# Side-chain choices in a minibinder for a FeoA-like protein

The target was a bacterial ferrous iron transporter FeoA-like domain-containing protein: MRPLSMVRPGERVEIAEIRAGRGLSARLADMGFYPGVAIEVVSNFGRGPLIIAKSGIRLGLGFGIAHQIWVRTIQDKAGL

The starting design was a 94-residue minibinder: SLNPDIKIVVLMPPGDPGAIFLKIVAYVLDMVTPKQKREFDRVVYEIMDKFEREGIPYSLENIREAFMEKIKEPGLKRIVEEVVEEVREELENQ

Modelled complex:
């Protein structure tokens, strides 16, 4: 499990934990970003800001916010 | 103007001067081909590196000038110019 700020473009990840305050966590959840949700990193610019996506929404995140979202890598679902 | 089928949201600390830049980046990435994305991502990194090394503030005018200087592909220039103008209008209205 690692912070979203360390994920490279093209990796498929799911949100494992949001280590943010209630306000930001609620806003993320209202937009469909909560633990268990799969997301794609569209771009990561190496100095903090990154762009993530899921169906119907694209989110630009500053580094501090991206560091508060913790994810795990999604493997191919060969074991399902 | 911008693509209404995709919701674009920028989450940054209130008043962060980089919020305008990240908003422009997020809008452009919704409008580009894969080839344009490769150039755009490189240019974004170069702009951030230059601005932070040289202490250039992230004003809309500085951002526009930097993109126009560094982008080579004409279609990408046009996309960025359109997005910058839309963001300017948003700032003037709220």
């Amino acid at each position: 499990m690692r912070p979203l700020s360390m994920v490279r473009p093209g990796e498929r990840v799911e949100i494992a934990e949001i280590r943010a305050g209630r306000g930001l966590s609620a806003r993320l959840a209202d937009m469909g970003f909560y633990p268990g949700v799969a997301i794609e990193v569209v771009s990561n610019f190496g100095r903090g800001p990154l762009i993530i996506a899921k169906s119907g929404i694209r989110l630009g995140l500053g580094f501090g916010i991206a560091h508060q979202i913790w994810v795990r890598t999604i493997q191919d679902k060969a074991g399902l | 103007s911008l693509n209404p089928d995709i919701k674009i949201v920028v989450l940054m600390p209130p008043g962060d001067p980089g919020a305008i830049f990240l908003k422009i980046v997020a809008y452009v990435l919704d409008m580009v081909t894969p080839k344009q994305k490769r150039e755009f991502d490189r240019v974004v990194y170069e702009i951030m590196d230059k601005f932070e090394r040289e202490g250039i503030p992230y004003s809309l005018e500085n951002i526009r000038e930097a993109f126009m200087e560094k982008i080579k592909e004409p279609g990408l220039k046009r996309i960025v110019e359109e997005v910058v103008e839309e963001v300017r209008e948003e700032l003037e209205n709220q």

The site centred on target Gly56 to Gly62, whose backbone paired with the binder's first strand, beside a hydrophobic patch around target Leu28 and Met31. The binder's first helix covered target Pro49 and Ile51, and its second ran along target Val42 to Arg47.

All structures were computed, and every verdict on binding came from a predicted interface score, not a measurement. Each design edited the running best, initially the starting sequence.

## The two binder helices

Asp41→Leu, in the second helix, was predicted to be harmful. Aspartate had hydrogen-bonded to target Ser43 and rested against target Phe45. Leucine could not be placed reliably, but its inability to make that bond is a plausible cause.

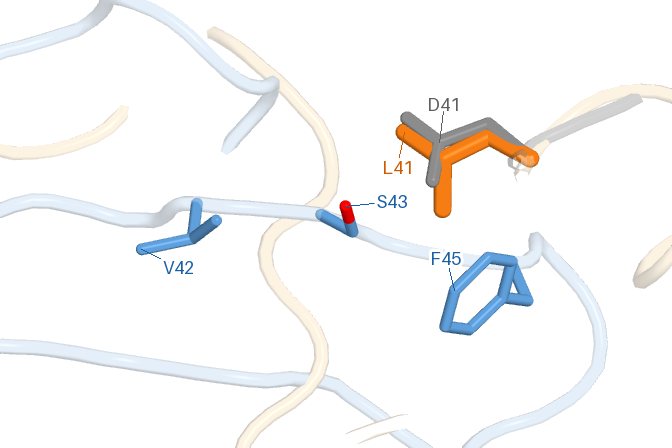
Asp41→Leu overlaid on the earlier pose, with the old side chain gray, the new orange, and target Val42, Ser43 and Phe45 blue. Dashes in these pictures mark polar contacts in a single prediction; only those that persist from model to model count as bonds in the text.

Ala26→Asp with Tyr45→Leu, one edit in each helix, was expected to hurt. Alanine had only grazed target Ile51 and Arg58, and tyrosine target Phe45. With the new arrangement uncertain, these faint contacts explained little.

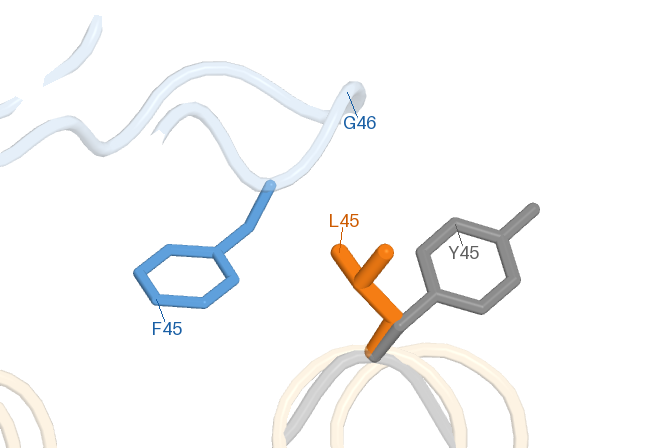
Tyr45→Leu overlaid on the earlier pose, beside target Phe45 and Gly46.

Leu22→Thr, in the first helix, was superior by the score and became the running best. Threonine kept leucine's contacts with target Pro49 and Gly60 but gave up target Ile51 and Leu61. Among other shifts, binder Phe21 and Val25 reached target Pro49, and binder Tyr45 hydrogen-bonded to the backbone of target Asn44. A smaller side chain may have let the helices settle differently.

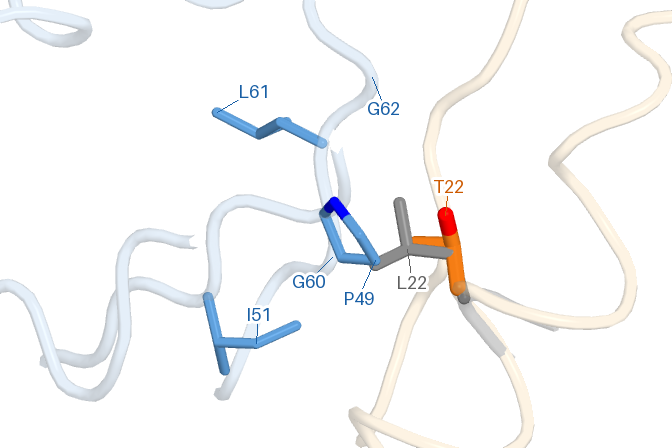
Leu22→Thr among target Pro49, Ile51, Gly60 and Leu61.

Phe21→Ile with Thr22→Glu was predicted to destabilize the complex greatly. Both original residues had touched target Pro49, and no dependable model emerged. Burying a charge there could be costly, although neither edit was tested alone.

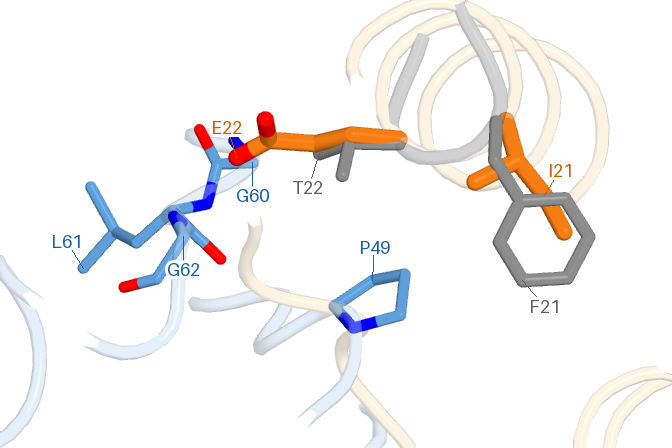
Phe21→Ile and Thr22→Glu overlaid on the earlier pose, near target Pro49 and Gly60.

## The paired strand and its flanking helices

Val9→Lys, in the binder's strand, was expected to give a weaker binder. The backbone hydrogen bonds to target Arg58 and Gly60 survived, as did contact with target Met31, but packing against target Leu59 disappeared. Valine, branched and nonpolar, probably suited this surface better.

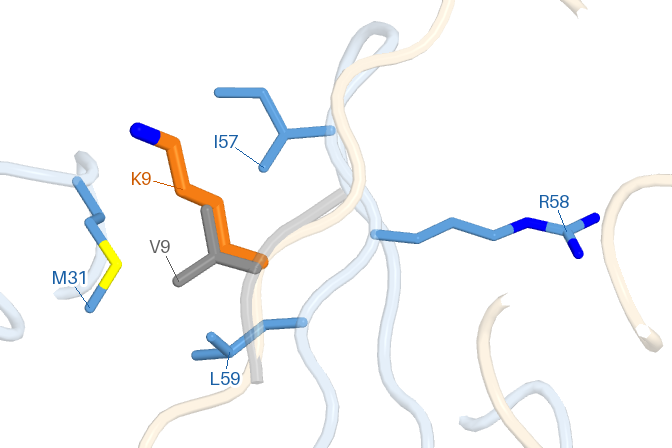
Val9→Lys beside target Met31, Arg58 and Leu59.

Leu29→Gln with Met48→His was far inferior by the score. Leucine had covered target Val42 and Ile51, and methionine target Phe45 and Gly48. The new geometry was uncertain, but making both hydrophobic contacts more polar may explain the result.

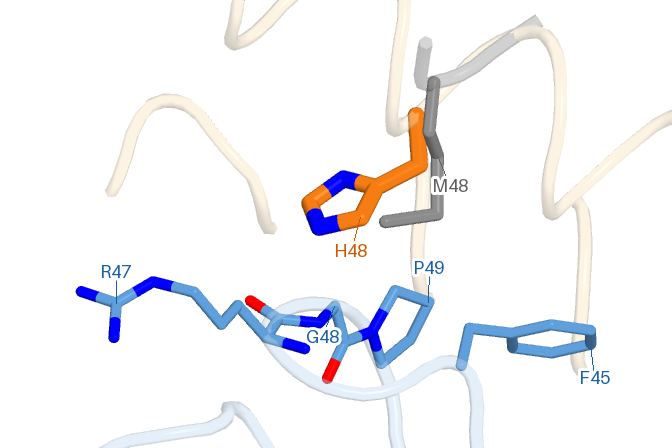
Met48→His near target Phe45, Arg47, Gly48 and Pro49.

Leu11→Phe with Thr22→Ile was predicted to be harmful. Leucine had nestled among target Arg27, Leu28, Met31 and Leu61, and threonine against target Pro49 and Gly60. Both replacements added bulk, though no trustworthy structure was available to confirm crowding.

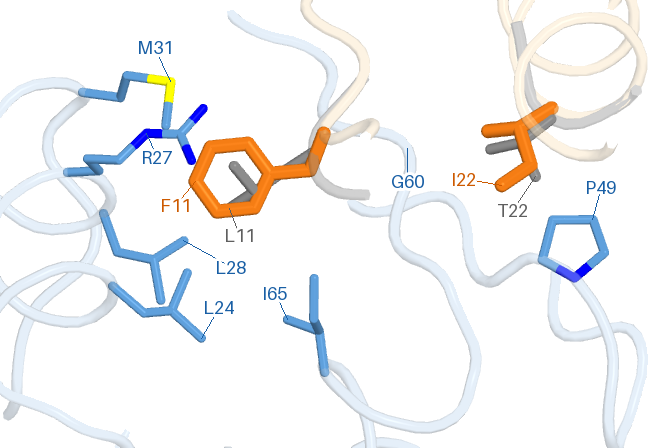
Leu11→Phe and Thr22→Ile with target Leu28, Met31, Pro49 and Gly60.

Lys37→Trp, in the second helix, was expected to hurt. Lysine had hydrogen-bonded to target Ser43 and the backbone of target Val42. Tryptophan's placement was unresolved, but a rigid ring seems unlikely to reproduce those bonds.

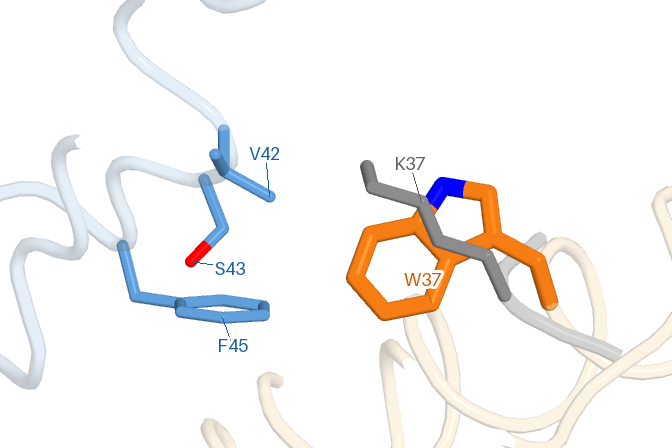
Lys37→Trp beside target Val42, Ser43 and Phe45.

Val10→Tyr, in the strand, was inferior by the score. Valine had merely brushed target Gly60, and the variant could not be positioned with confidence, so the contacts offered no explanation.

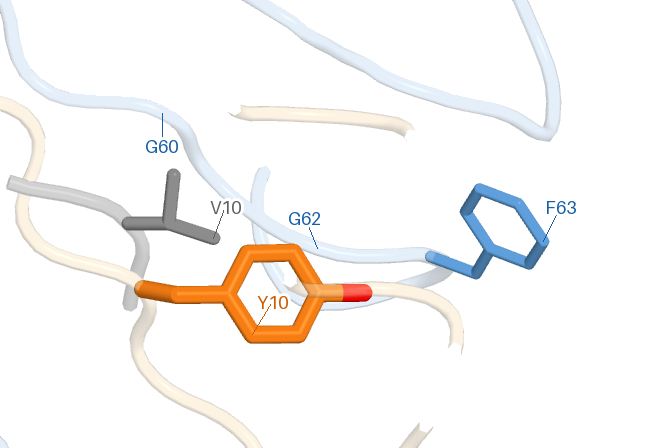
Val10→Tyr near target Gly60, Gly62 and Phe63.

## The second helix and the hydrophobic patch

Asp41→Lys was predicted to destabilize the complex. Lysine still lay against target Phe45 but made no hydrogen bond to target Ser43, and binder Lys37 lost its bond to target Val42. Together with the leucine result, this suggested a preference for an acidic side chain here.

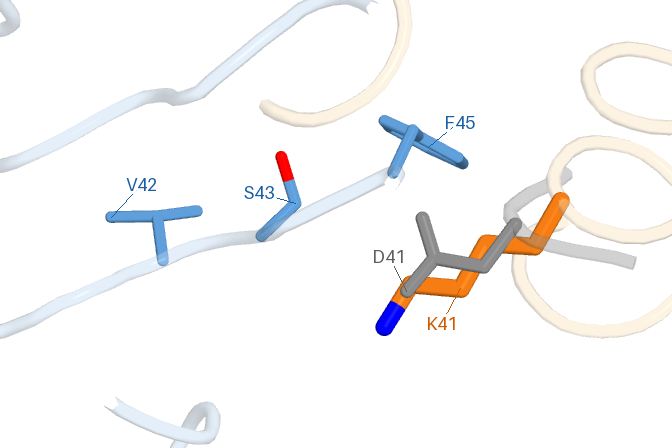
Asp41→Lys beside target Val42, Ser43 and Phe45.

Leu11→Ile with Lys37→Arg was predicted to be harmless, but brought no gain and was not kept. Isoleucine traded target Arg27 and Leu61 for target Leu59 and Ile65, while arginine retained the bond to target Val42's backbone. Binder Asp41 and Arg37 both lacked bonds to target Ser43, so those were apparently dispensable in this setting.

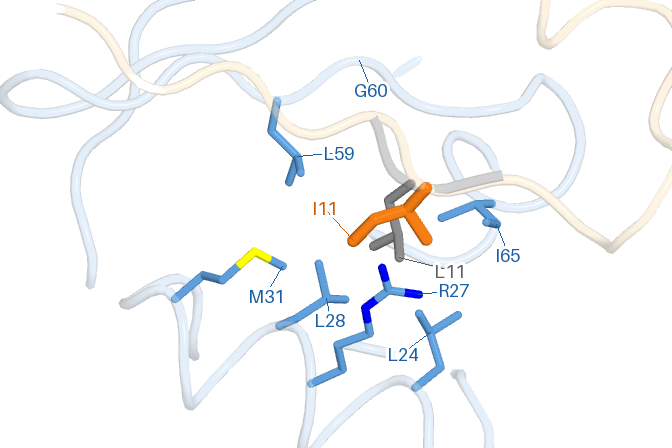
Leu11→Ile among target Leu28, Met31, Leu59 and Ile65.

Met48→Phe was expected to give a weaker binder. The ring touched target Arg47 and Gly48 but lost methionine's contact with target Phe45. A flexible chain may follow this loop better than a ring, consistent with the earlier design containing histidine.

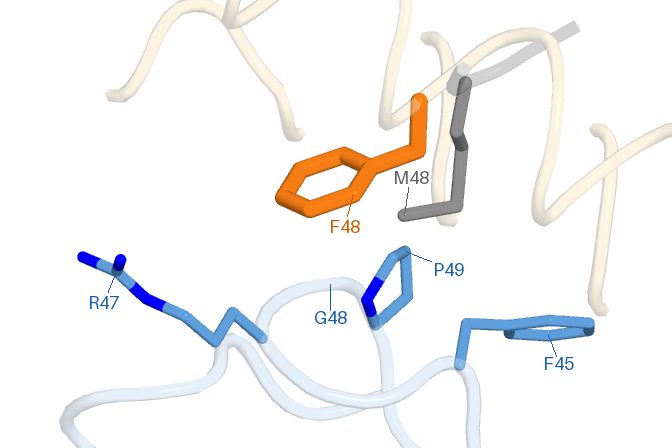
Met48→Phe against target Phe45, Arg47 and Gly48.

## Around target Ile51 and Arg58

Ile8→Tyr with Val25→Ile was expected to give a much stronger binder, and both edits entered the running best. In the strand, tyrosine lay against target Arg58, which isoleucine had scarcely reached. In the first helix, Ile25 kept target Phe45 and Ile51 but left target Pro49, and binder Leu11 regained a backbone bond to target Gly62. Aromatic rings often pack well against arginine, but the credit could not be divided.

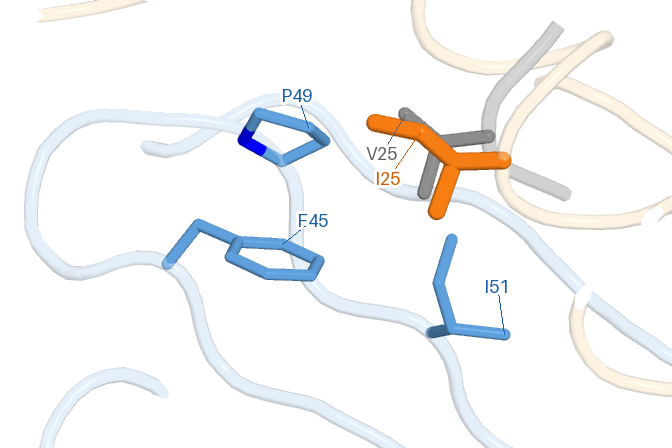
Val25→Ile among target Phe45, Pro49 and Ile51.

Ala26→Leu was predicted to be helpful and was carried forward. Where alanine had hardly met target Ile51, leucine reached target Ile51, Arg58 and Leu59. It probably filled spare space between the first helix and the target's strands.

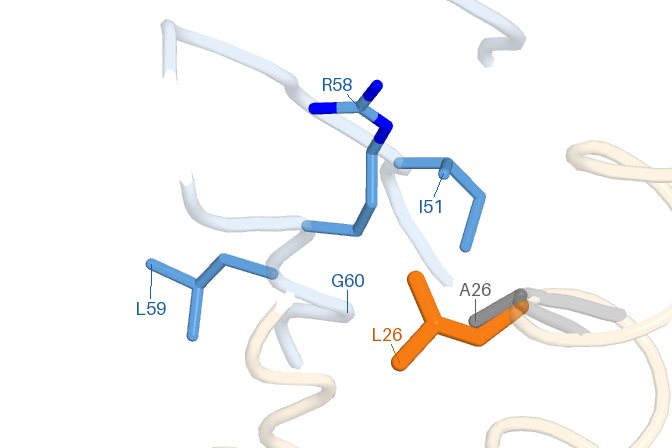
Ala26→Leu beside target Ile51, Arg58 and Leu59.

Tyr8→Glu with Leu11→Phe was expected to hurt badly. Despite its opposite charge, glutamate made little contact with target Arg58, and binder Ile6 came away from target Gly56 and Ile57. Phenylalanine added target Arg27 and Met31 to leucine's contacts, a reminder that extra contacts need not improve a design. Either edit could have contributed.

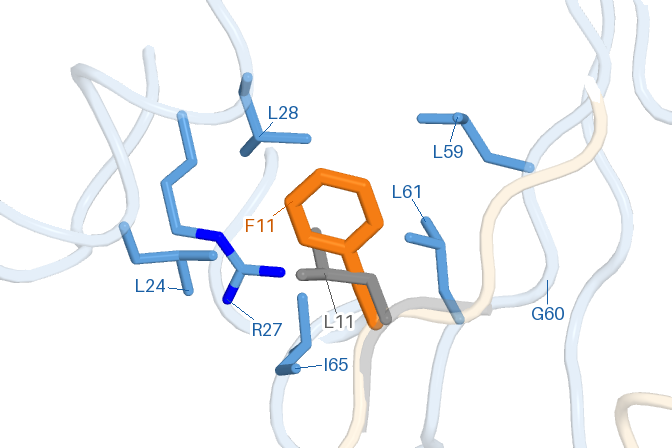
Leu11→Phe among target Leu24, Arg27, Leu28, Leu61 and Ile65.

## The polar contacts of the helices

Asp41→Glu with Tyr45→His was about level by the score, leaving the running best unchanged. Glutamate preserved the bond to target Ser43, fitting the proposed preference for an acid. Histidine still touched target Phe45 but lost the bond to target Asn44, perhaps offset by a salt bridge between binder Asp49 and target Arg47.

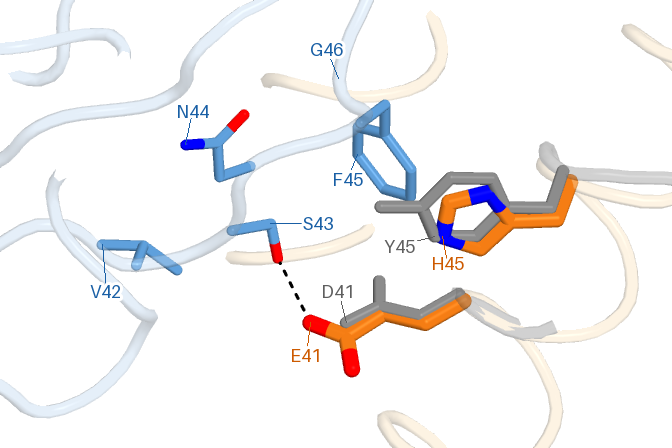
Asp41→Glu and Tyr45→His along target Ser43, Asn44 and Phe45.

Asp30→Trp, in the first helix, was predicted to be neutral and was not adopted. It exchanged a salt bridge with target Arg58 for packing across target Val42, Ile51, Ala53 and Arg58, while binder Tyr8 gained a hydrogen bond to that arginine. The gains and losses may have cancelled.

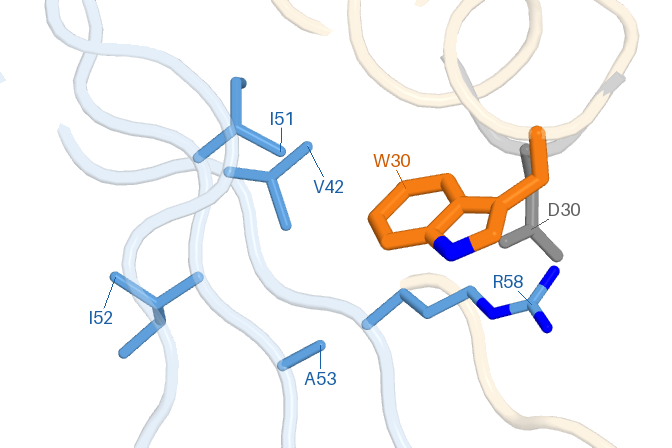
Asp30→Trp near target Val42, Ile51, Ala53 and Arg58.

## The whole interface

The best design overall carried Ile8→Tyr, Leu22→Thr, Val25→Ile and Ala26→Leu. It was far superior to the start by the score, and its interface was predicted with confidence.

Its sequence was: SLNPDIKYVVLMPPGDPGAIFTKIILYVLDMVTPKQKREFDRVVYEIMDKFEREGIPYSLENIREAFMEKIKEPGLKRIVEEVVEEVREELENQ

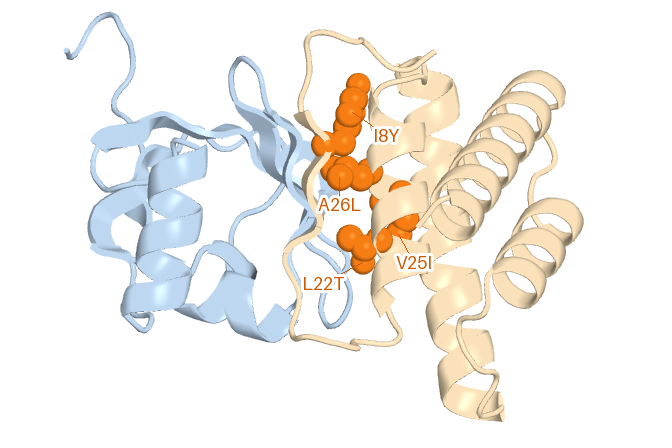
The final complex, with the target pale blue, the binder pale orange and the side chains changed from the start as orange spheres.

The predictions favored a binder strand paired with the target's backbone, presenting valine at position 9 and leucine, or possibly isoleucine, at 11 to the hydrophobic patch. They favored tyrosine at 8 together with isoleucine at 25, the smaller threonine over leucine at 22, and leucine at 26 against target Ile51 and Arg58. Position 30 accepted either aspartate or tryptophan. In the second helix, they favored a long basic residue at 37, an acid at 41 and flexible methionine at 48 beside target Phe45.

On the binder, they disfavored lysine at 9, tyrosine at 10, tryptophan at 37, leucine or lysine at 41, and phenylalanine at 48. Phenylalanine at 11, acids at 8, 22 or 26, and polar replacements at 29 and 48 also looked best avoided, although that evidence came only from paired edits.